Q: What is the target, and where does the antibody sit on it?

A: It is human PRELI domain-containing protein 2 (PRELID2), and the site is a surface of beta strands and neighbouring loops. All structures and effects on binding here are computed, not measured.

Q: Here is the target sequence: MGVSVDVHQVYKYPFEQVVASFLRKYPNPMDKNVISVKIMEEKRDESTGVIYRKRIAICQNVVPEILRKSLSTLVILCWKKVSILKVPNIQLEEESWLNPRERNMAIRSHCLTWTQYASMKEESVFRESMENPNWTEFIQRGRISITGVGFLNCVLETFASTFLRQGAQKGIRIMEMLLKEQCGAPLAE

And here is the starting antibody Fv: VH: QVQLQESGAGLVKPSETLSLTCGVAGGSFSGYYWSWIRQPPGKGLEWIGEIYHSGSTSYNPSLKSRVTISVDTSKSQFSLKLSSVTAADTAVYYCARDEWYYDLSGYFDYWGQGTLVTVSS VL: DIQMTQSPSILSASVGDRVTITCRASQSISSWLAWYQQKPGKAPTLVIYYASSLESGVPSRFSGTESGTEFTLTISSLQPDDFATYYCQQYDSYPWTFGQGTKLEIK

Backbone model:
């Protein structure tokens, strides 16, 4: 079992502008939880023009503070017993495939932290909109599955899905701000 | 063009382990999820589980205690083991590629031909 | 687990007919739905993904629509090659689940 969060957004900007803004999304002063992002691998396929990139992001682990602030006495006792949640940082792996010729970009990310107890995965695609070639469709699905903490599994999954949904909304807002800043008003029809 | 081919024994005795291998040819192995799906006689399709080239897996909870999926990326192969089989595990077993580069994952654009595995005394 | 219920179980039709096959999810699955065609003795083949997007090489007479938790596969003018069993499949939540199938037969 697990929880998922879906995003479907149309940016009224051409693919190239949306991708350029996405690639500048981090580091971003609006998201202070991202400590560092390091490119681990980059390859260009000369026959197709596809650019593959793997990045590792290190993020501040805010779970302990959020749990502490929202907790009853019983939940605080459980928090003290689950030492794996207390790691200082979370590592995320991101893979991307940018295809300039087909005007699409696929992105897959997952959490490298807590893999014995949780699976946190996210997939995204940017592609030219079928309705208007000057617009870009963004589709994203995030999934979180937590096991191994007994009766807290559902509570932690619900909390994580709320956090994931809020993160997706923040990401959309950042993208809209970057696009407006770099490219001006959205293209109408 | 991607081609998937299942191989393994077609007859398995009750309580033993069903073992299948899927070979992948004609395309990239990396970057995709790879799934096992089965179809019991006269019934619909059941997703068994998936594996990524890193070795990360997800399993159908109904089978999780008995299933192991593994990968050998150097051979472009992935495998299914299903332990403690009964007659209820008799089915056609398919391997399939989970397409995702144009859209999100979870659906299967290439399937193997399927192999019938019969569990009988 | 999300149950996928197809109707009808068997559909008889003639070449040239417009046919509609329905799939209902037991809960919201957004647009994460695929349709497959399976001929006897063969593996399924993908027809539609994301509820309404045609797979490459699939004839334009195939279409998919959605309304709430109800999904519809439509074939606008049946061809001889279209007689097969059709399955829907959700990919919103693990485990991935399939409908029980709709057999489309020649009348």
């Amino acid at each position: 079992m697990g929880v998922s969060v879906d995003v479907h957004q149309v940016y009224k900007y051409p693919f190239e502008q949306v991708v350029a803004s996405f690639l500048r999304k981090y580091p971003n002063p609006m998201d202070k939880n991202v400590i560092s992002v390091k490119i681990m691998e980059e390859k260009r396929d000369e026959s197709t023009g596809v650019i593959y990139r793997k990045r590792i992001a290190i993020c501040q682990n805010v779970v302990p503070e959020i749990l502490r602030k929202s907790l009853s006495t019983l939940v605080i006792l459980c928090w003290k017993k689950v030492s794996i949640l207390k790691v200082p940082n979370i590592q995320l792996e991101e893979e991307s495939w940018l295809n300039p010729r087909e005007r699409n970009m696929a992105i897959r990310s997952h959490c490298l932290t807590w893999t014995q107890y949780a699976s946190m995965k996210e997939e995204s695609v940017f592609r030219e909109s079928m309705e208007n070639p000057n617009w870009t469709e963004f589709i994203q699905r995030g999934r979180i599955s937590i096991t191994g903490v007994g009766f807290l599994n559902c509570v932690l999954e619900t909390f994580a899905s709320t956090f994931l949904r809020q993160g997706a909304q923040k990401g959309i807002r950042i993208m809209e701000m970057l696009l407006k800043e770099q490219c001006g008003a959205p293209l109408a029809e | 063009q991607v081609q998937l081919q299942e191989s393994g024994a077609g007859l398995v005795k009750p309580s033993e382990t069903l073992s299948l291998t899927c070979g992948v040819a004609g395309g990239s192995f990396s970057g995709y999820y790879w799934s096992w799906i089965r179809q019991p006689p006269g019934k619909g399709l059941e997703w068994i589980g998936e594996i990524y080239h890193s070795g990360s897996t997800s399993y159908n909870p109904s089978l999780k205690s008995r299933v192991t999926i593994s990968v050998d990326t150097s051979k472009s192969q992935f495998s299914l083991k299903l332990s403690s089989v009964t007659a209820a595990d008799t089915a056609v077993y398919y391997c399939a590629r989970d397409e995702w580069y144009y859209d999100l994952s979870g659906y299967f654009d290439y399937w193997g031909q399927g192999t019938l595995v019969t569990v009988s005394s | 687990d999300i149950q996928m219920t197809q109707s009808p179980s068997i559909l008889s039709a003639s070449v040239g007919d417009r046919v509609t096959i329905t799939c209902r999810a037991s809960q919201s699955i957004s647009s994460w739905l695929a349709w497959y065609q399976q001929k006897p003795g063969k593996a399924p083949t993908l027809v539609i993904y994301y509820a309404s997007s045609l797979e490459s090489g699939v004839p334009s007479r195939f279409s998919g629509t959605e309304s709430g938790t109800e999904f519809t596969l439509t074939i606008s003018s049946l061809q001889p090659d279209d007689f097969a069993t059709y399955y829907c499949q959700q990919y919103d939540s693990y485990p991935w689940t399939f409908g029980q199938g709709t057999k489309l037969e020649i009348k």

How are the residues labelled?

A: Numbering runs sequentially along each chain. Antibody residues are marked VH or VL, and the rest are the target's.

Q: What is your verdict on VH Y101L with VL Y50L: a help, a hindrance, or neither?

A: A predicted hindrance, so the starting design remains the current lead. There, VH Tyr101 in CDR-H3 rests against target Trp97, while VL Tyr50 in CDR-L2 hydrogen bonds to His8 and touches Ile139. Leucine has neither ring nor hydroxyl, which may matter, but the candidate cannot be placed reliably on the target.

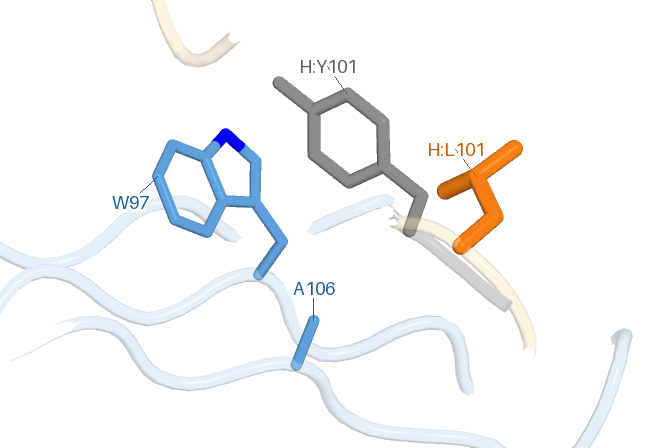
VH Y101L, with the old side chain gray, the new one orange, and target Trp97 and Ala106 blue. Each close-up shows one of several predicted models, with close polar atoms joined by dashes; the discussion ignores those that don't recur across predictions.

Q: With VH S54R, VL Y50D and VL W96L, is binding tightened or loosened?

A: Loosened, by the look of the prediction, and the lead stands. VH Ser54 in CDR-H2 has no stable contact to lose, but the candidate gives up VL Tyr50 and the CDR-L3 ring of VL Trp96, which lies against target Arg143. Its position is uncertain, so no single substitution takes the blame.

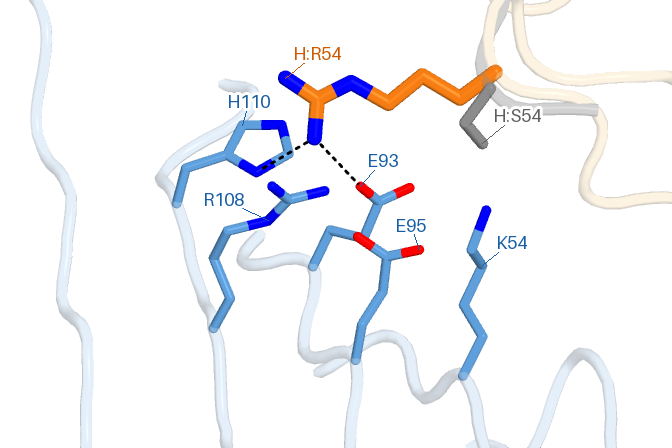
VH S54R, with the old binder overlaid on the new pose, and target Lys54, Glu93, Glu95, Arg108 and His110.

Q: What happens to binding with VH S56Y and S58D?

A: It is predicted to go up, and this becomes the current lead. Both CDR-H2 serines make little contact. VH Tyr56 now reaches target His110, Thr115 and Ser119, hydrogen bonding to Ser119 and the Met120 backbone. VH Asp58 also bonds to Ser119 and forms a salt bridge with Lys121, while VH Tyr33 and Tyr52 pick up His110. The ring's reach and the paired charges could both contribute.

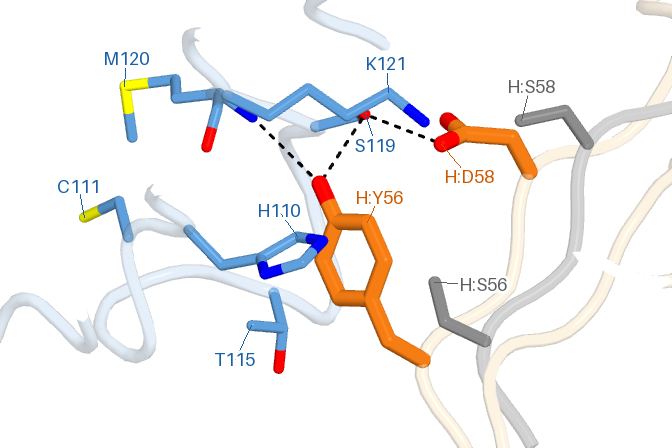
VH S56Y and S58D with target His110, Cys111, Thr115, Ser119, Met120 and Lys121.

Q: Would VH D58S, VL Y50D and VL W96L help or hurt?

A: Help, as modelled, and all three carry forward. VH Ser58 loses the salt bridge but keeps the bond to target Ser119. VL Tyr50 only grazes the target by now, and VL Asp50 has no lasting contact, while VL Leu96 merely brushes Arg143. Elsewhere, VH Tyr56 gains a hydrogen bond to the Cys111 backbone, the VH Thr57 backbone bonds to Ser119, and VH Pro61 meets Thr147. A closer fit around CDR-H2 may outweigh the losses.

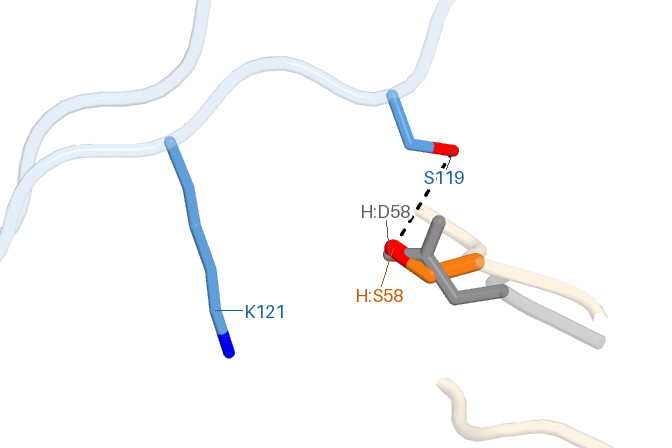
VH D58S with target Ser119 and Lys121.

Q: Are VH Y56S, W100S and L104F together a help or a hindrance?

A: A large hindrance in the prediction, so none is kept. Serines replace both the VH Tyr56 ring and VH Trp100, which leans on target Trp97, Ala106 and Arg108 from CDR-H3. VH Leu104, in the same loop, lies against Glu123, Ser124, Ile139 and Arg141. Losing two aromatic surfaces is a plausible cause, though no dependable complex emerges.

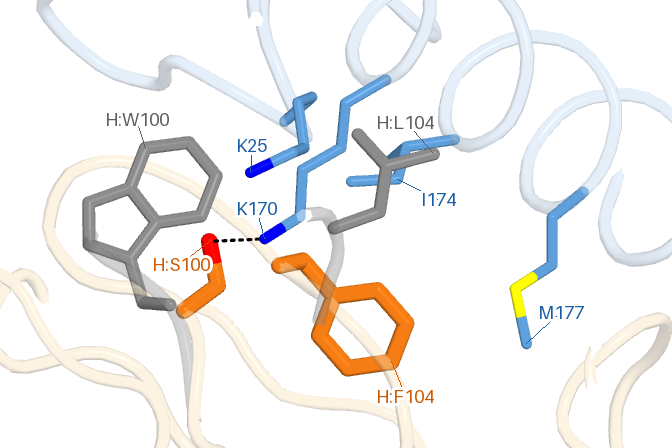
VH L104F and W100S, with the old binder overlaid on the new pose, and target Lys25, Lys170, Ile174 and Met177.

Q: Does VH Y56S with VL S30R tighten or loosen binding?

A: The prediction has it loosening greatly, and the lead holds. VL Ser30 in CDR-L1 skims target Asp6, so arginine could in principle pair with that acid. The model is too uncertain to show this, and serine probably cannot reach the backbone groups that VH Tyr56 bonds to.

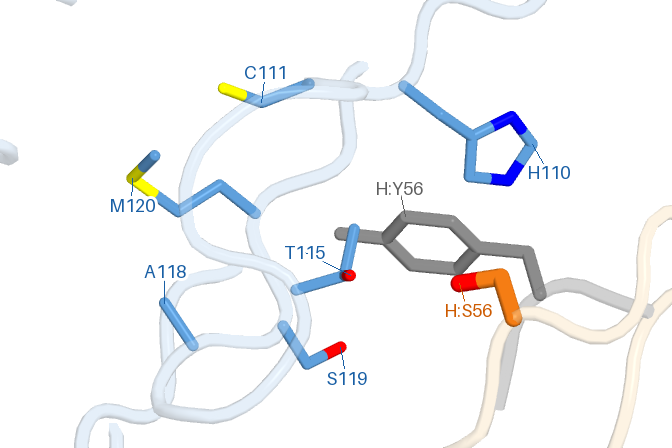
VH Y56S with target His110, Cys111, Thr115, Ala118, Ser119 and Met120.

Q: What happens with VH Y56S, VL S93D and VL L96Y?

A: Predicted binding falls sharply, so the candidate is dropped. In the lead's CDR-L3, VL Ser93 touches target Val3 and VL Leu96 hardly reaches Arg143. Their replacements cannot be located with confidence, and they apparently do not make up for the missing VH tyrosine.

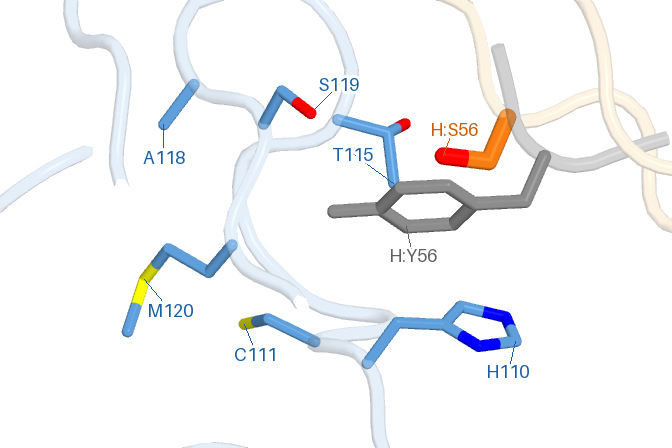
VH Y56S shown with target His110, Cys111, Thr115 and Ala118 through Met120.

Q: Would VH Y56S with S58N help or hurt?

A: Hurt badly, by the computation, and neither is kept. VH Ser58 hydrogen bonds to target Ser119, beside the patch that VH Tyr56 covers. Asparagine can hydrogen bond too, but no trustworthy arrangement shows it doing so.

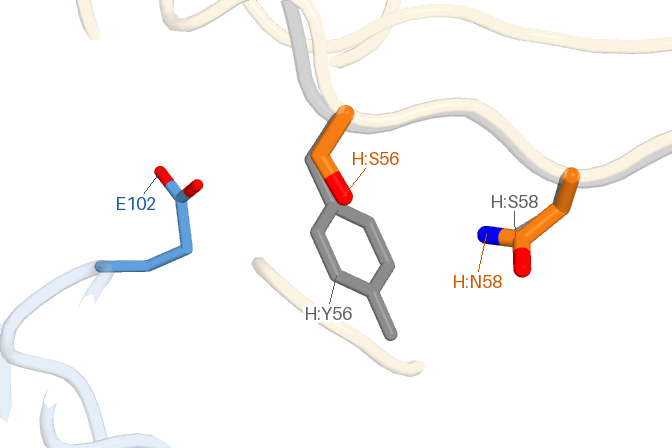
VH Y56S and S58N, with the old binder overlaid on the new pose, and target Glu102.

Q: What is your verdict on VH H53Y with Y56S?

A: A major predicted hindrance, leaving the lead unchanged. VH His53 in CDR-H2 has only a glancing contact with target Glu95. The new contacts are unresolved, but a tyrosine there seems no substitute for one at VH position 56.

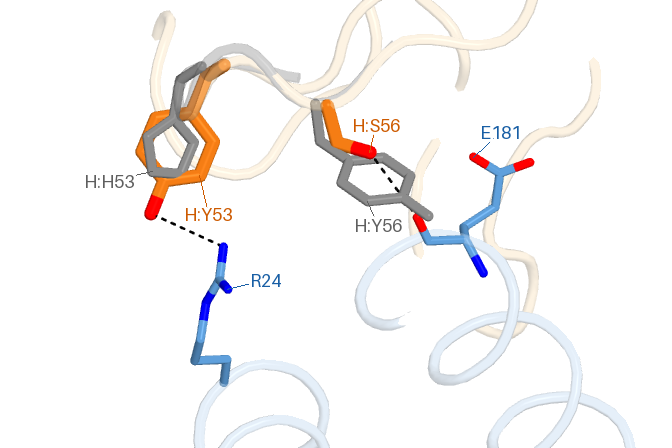
VH Y56S and H53Y, with the old binder overlaid on the new pose, and target Arg24 and Glu181.

Q: With VH W34L and L104F, is binding tightened or loosened?

A: Tightened, by the look of the prediction, making this the current lead. VH Phe104 keeps leucine's contacts with target Glu123, Ser124, Ile139 and Arg141 and adds Val125, so its broad ring may cover these strands better. Some contacts disappear, including VL Trp32 against Ile139. VH position 34 in CDR-H1 has no consistent target contact either way, but it could act indirectly, so the credit belongs to the pair.

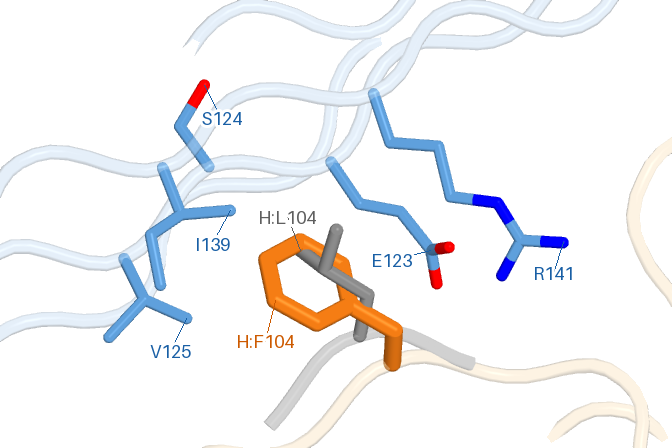
VH L104F with target Glu123, Ser124, Val125, Ile139 and Arg141.

Q: What happens to binding with VH L34W, Y56S and F104L?

A: It is expected to drop steeply, so the lead stays. This undoes the latest pair and removes VH Tyr56, which by now also lies against target Cys111 and Leu112. The candidate differs from the previous lead only by VH Y56S, yet has no reliable placement, which points to the tyrosine as an anchor.

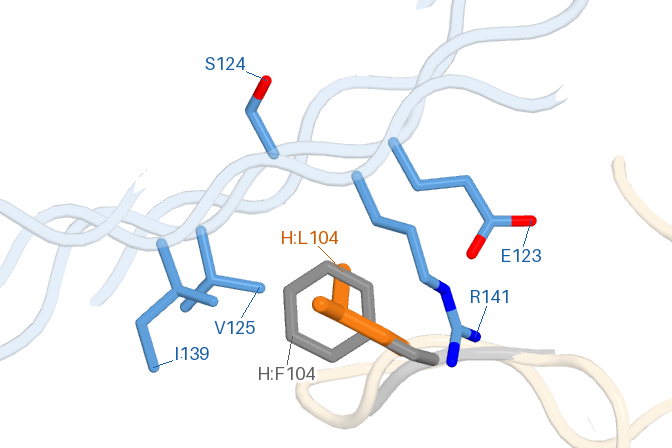
VH F104L with target Glu123, Ser124, Val125, Ile139 and Arg141.

Q: Would VH H53K with W100T help or hurt?

A: Hurt a great deal, as modelled, and both are discarded. In the lead, VH His53 just grazes target Glu95, and VH Trp100 now only brushes Trp97 and Arg108. Such light contacts do not explain so large a loss, and the candidate's own are uncertain.

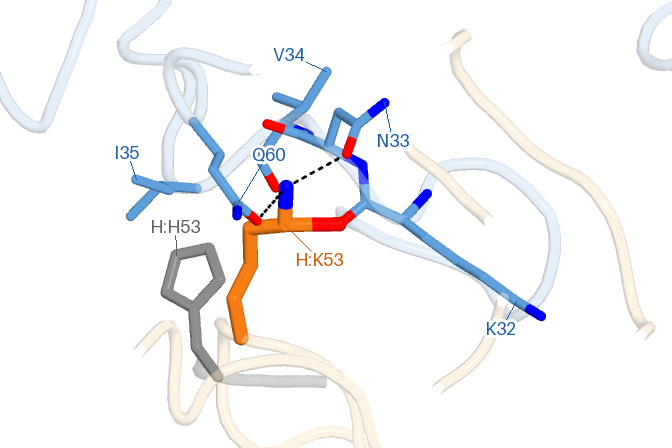
VH H53K, with the old binder overlaid on the new pose, and target Lys32, Asn33, Val34, Ile35 and Gln60.

Q: And VH W100T alone: a help, a hindrance, or neither?

A: A predicted hindrance, so VH Trp100 stays. The backbones of VH Thr100 and Asp103 gain hydrogen bonds to target Arg108. However, VH Tyr52 comes off Arg108, and VH Tyr56 loses its Cys111 bond and Leu112 contact. The tryptophan's bulk may help position the loops. The loss is smaller than with VH H53K included, suggesting that lysine adds harm in that pairing.

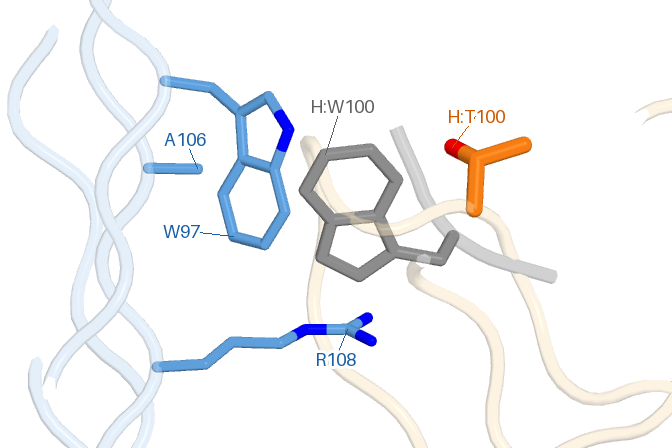
VH W100T with target Trp97, Ala106 and Arg108.

Q: With VH L34W, Y56D and F104L, is binding tightened or loosened?

A: Much loosened, according to the prediction, and the lead is retained. The candidate lacks both the VH Phe104 ring that reaches target Val125 and the VH Tyr56 ring beside His110. No convincing complex forms in the model. Aspartate, like serine, is probably too short and polar to stand in for tyrosine.

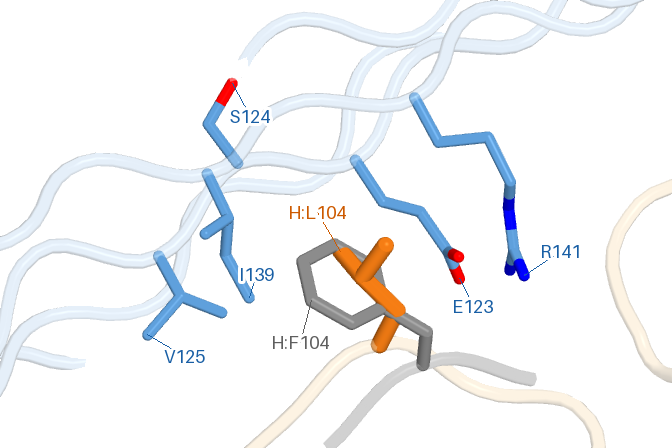
VH F104L shown with target Glu123 through Val125, Ile139 and Arg141.

Q: Which design is best overall?

A: The one carrying VH W34L, S56Y and L104F with VL Y50D and W96L, predicted to bind far better than the start: VH: QVQLQESGAGLVKPSETLSLTCGVAGGSFSGYYLSWIRQPPGKGLEWIGEIYHSGYTSYNPSLKSRVTISVDTSKSQFSLKLSSVTAADTAVYYCARDEWYYDFSGYFDYWGQGTLVTVSS VL: DIQMTQSPSILSASVGDRVTITCRASQSISSWLAWYQQKPGKAPTLVIYDASSLESGVPSRFSGTESGTEFTLTISSLQPDDFATYYCQQYDSYPLTFGQGTKLEIK

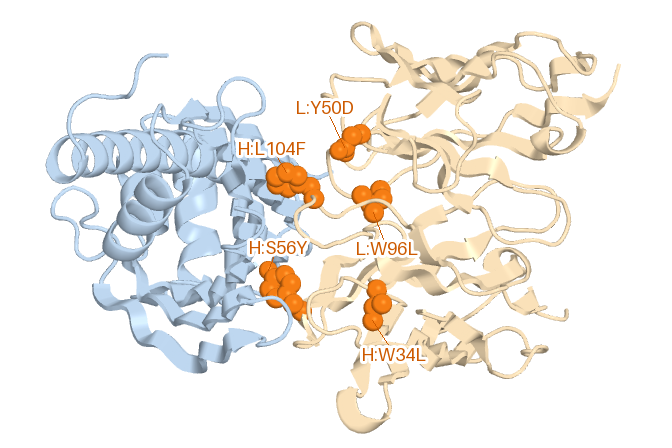
The whole final complex, with the target pale blue, the binder pale orange, and side chains that differ from the start as orange spheres.

Q: So what does this target want from a binder?

A: The predictions favor aromatic side chains spread across its strands, supported by hydrogen bonds. The clearest case is VH Tyr56, against target His110, Thr115 and Ser119 and bonded to the Cys111 and Met120 backbones. They also favor VH Trp100 over threonine, and VH Phe104 by Val125 and Ile139, at least alongside VH Leu34.

Several unvaried residues carry the rest of the modelled interface. VH Tyr33 and Tyr52 cover target Arg108 and His110, VH Glu50 pairs with Lys121, and VH Ser105 bonds to Glu123 and Arg143. VL Trp32 lies against Asp6 and Arg141, and VL Tyr94 against Lys121 and Arg143.

Serine appears sufficient at VH position 58, and the rings at VL positions 50 and 96 seem dispensable once VH Tyr56 is present. What the predictions argue against most is a small polar residue at VH position 56 or 100.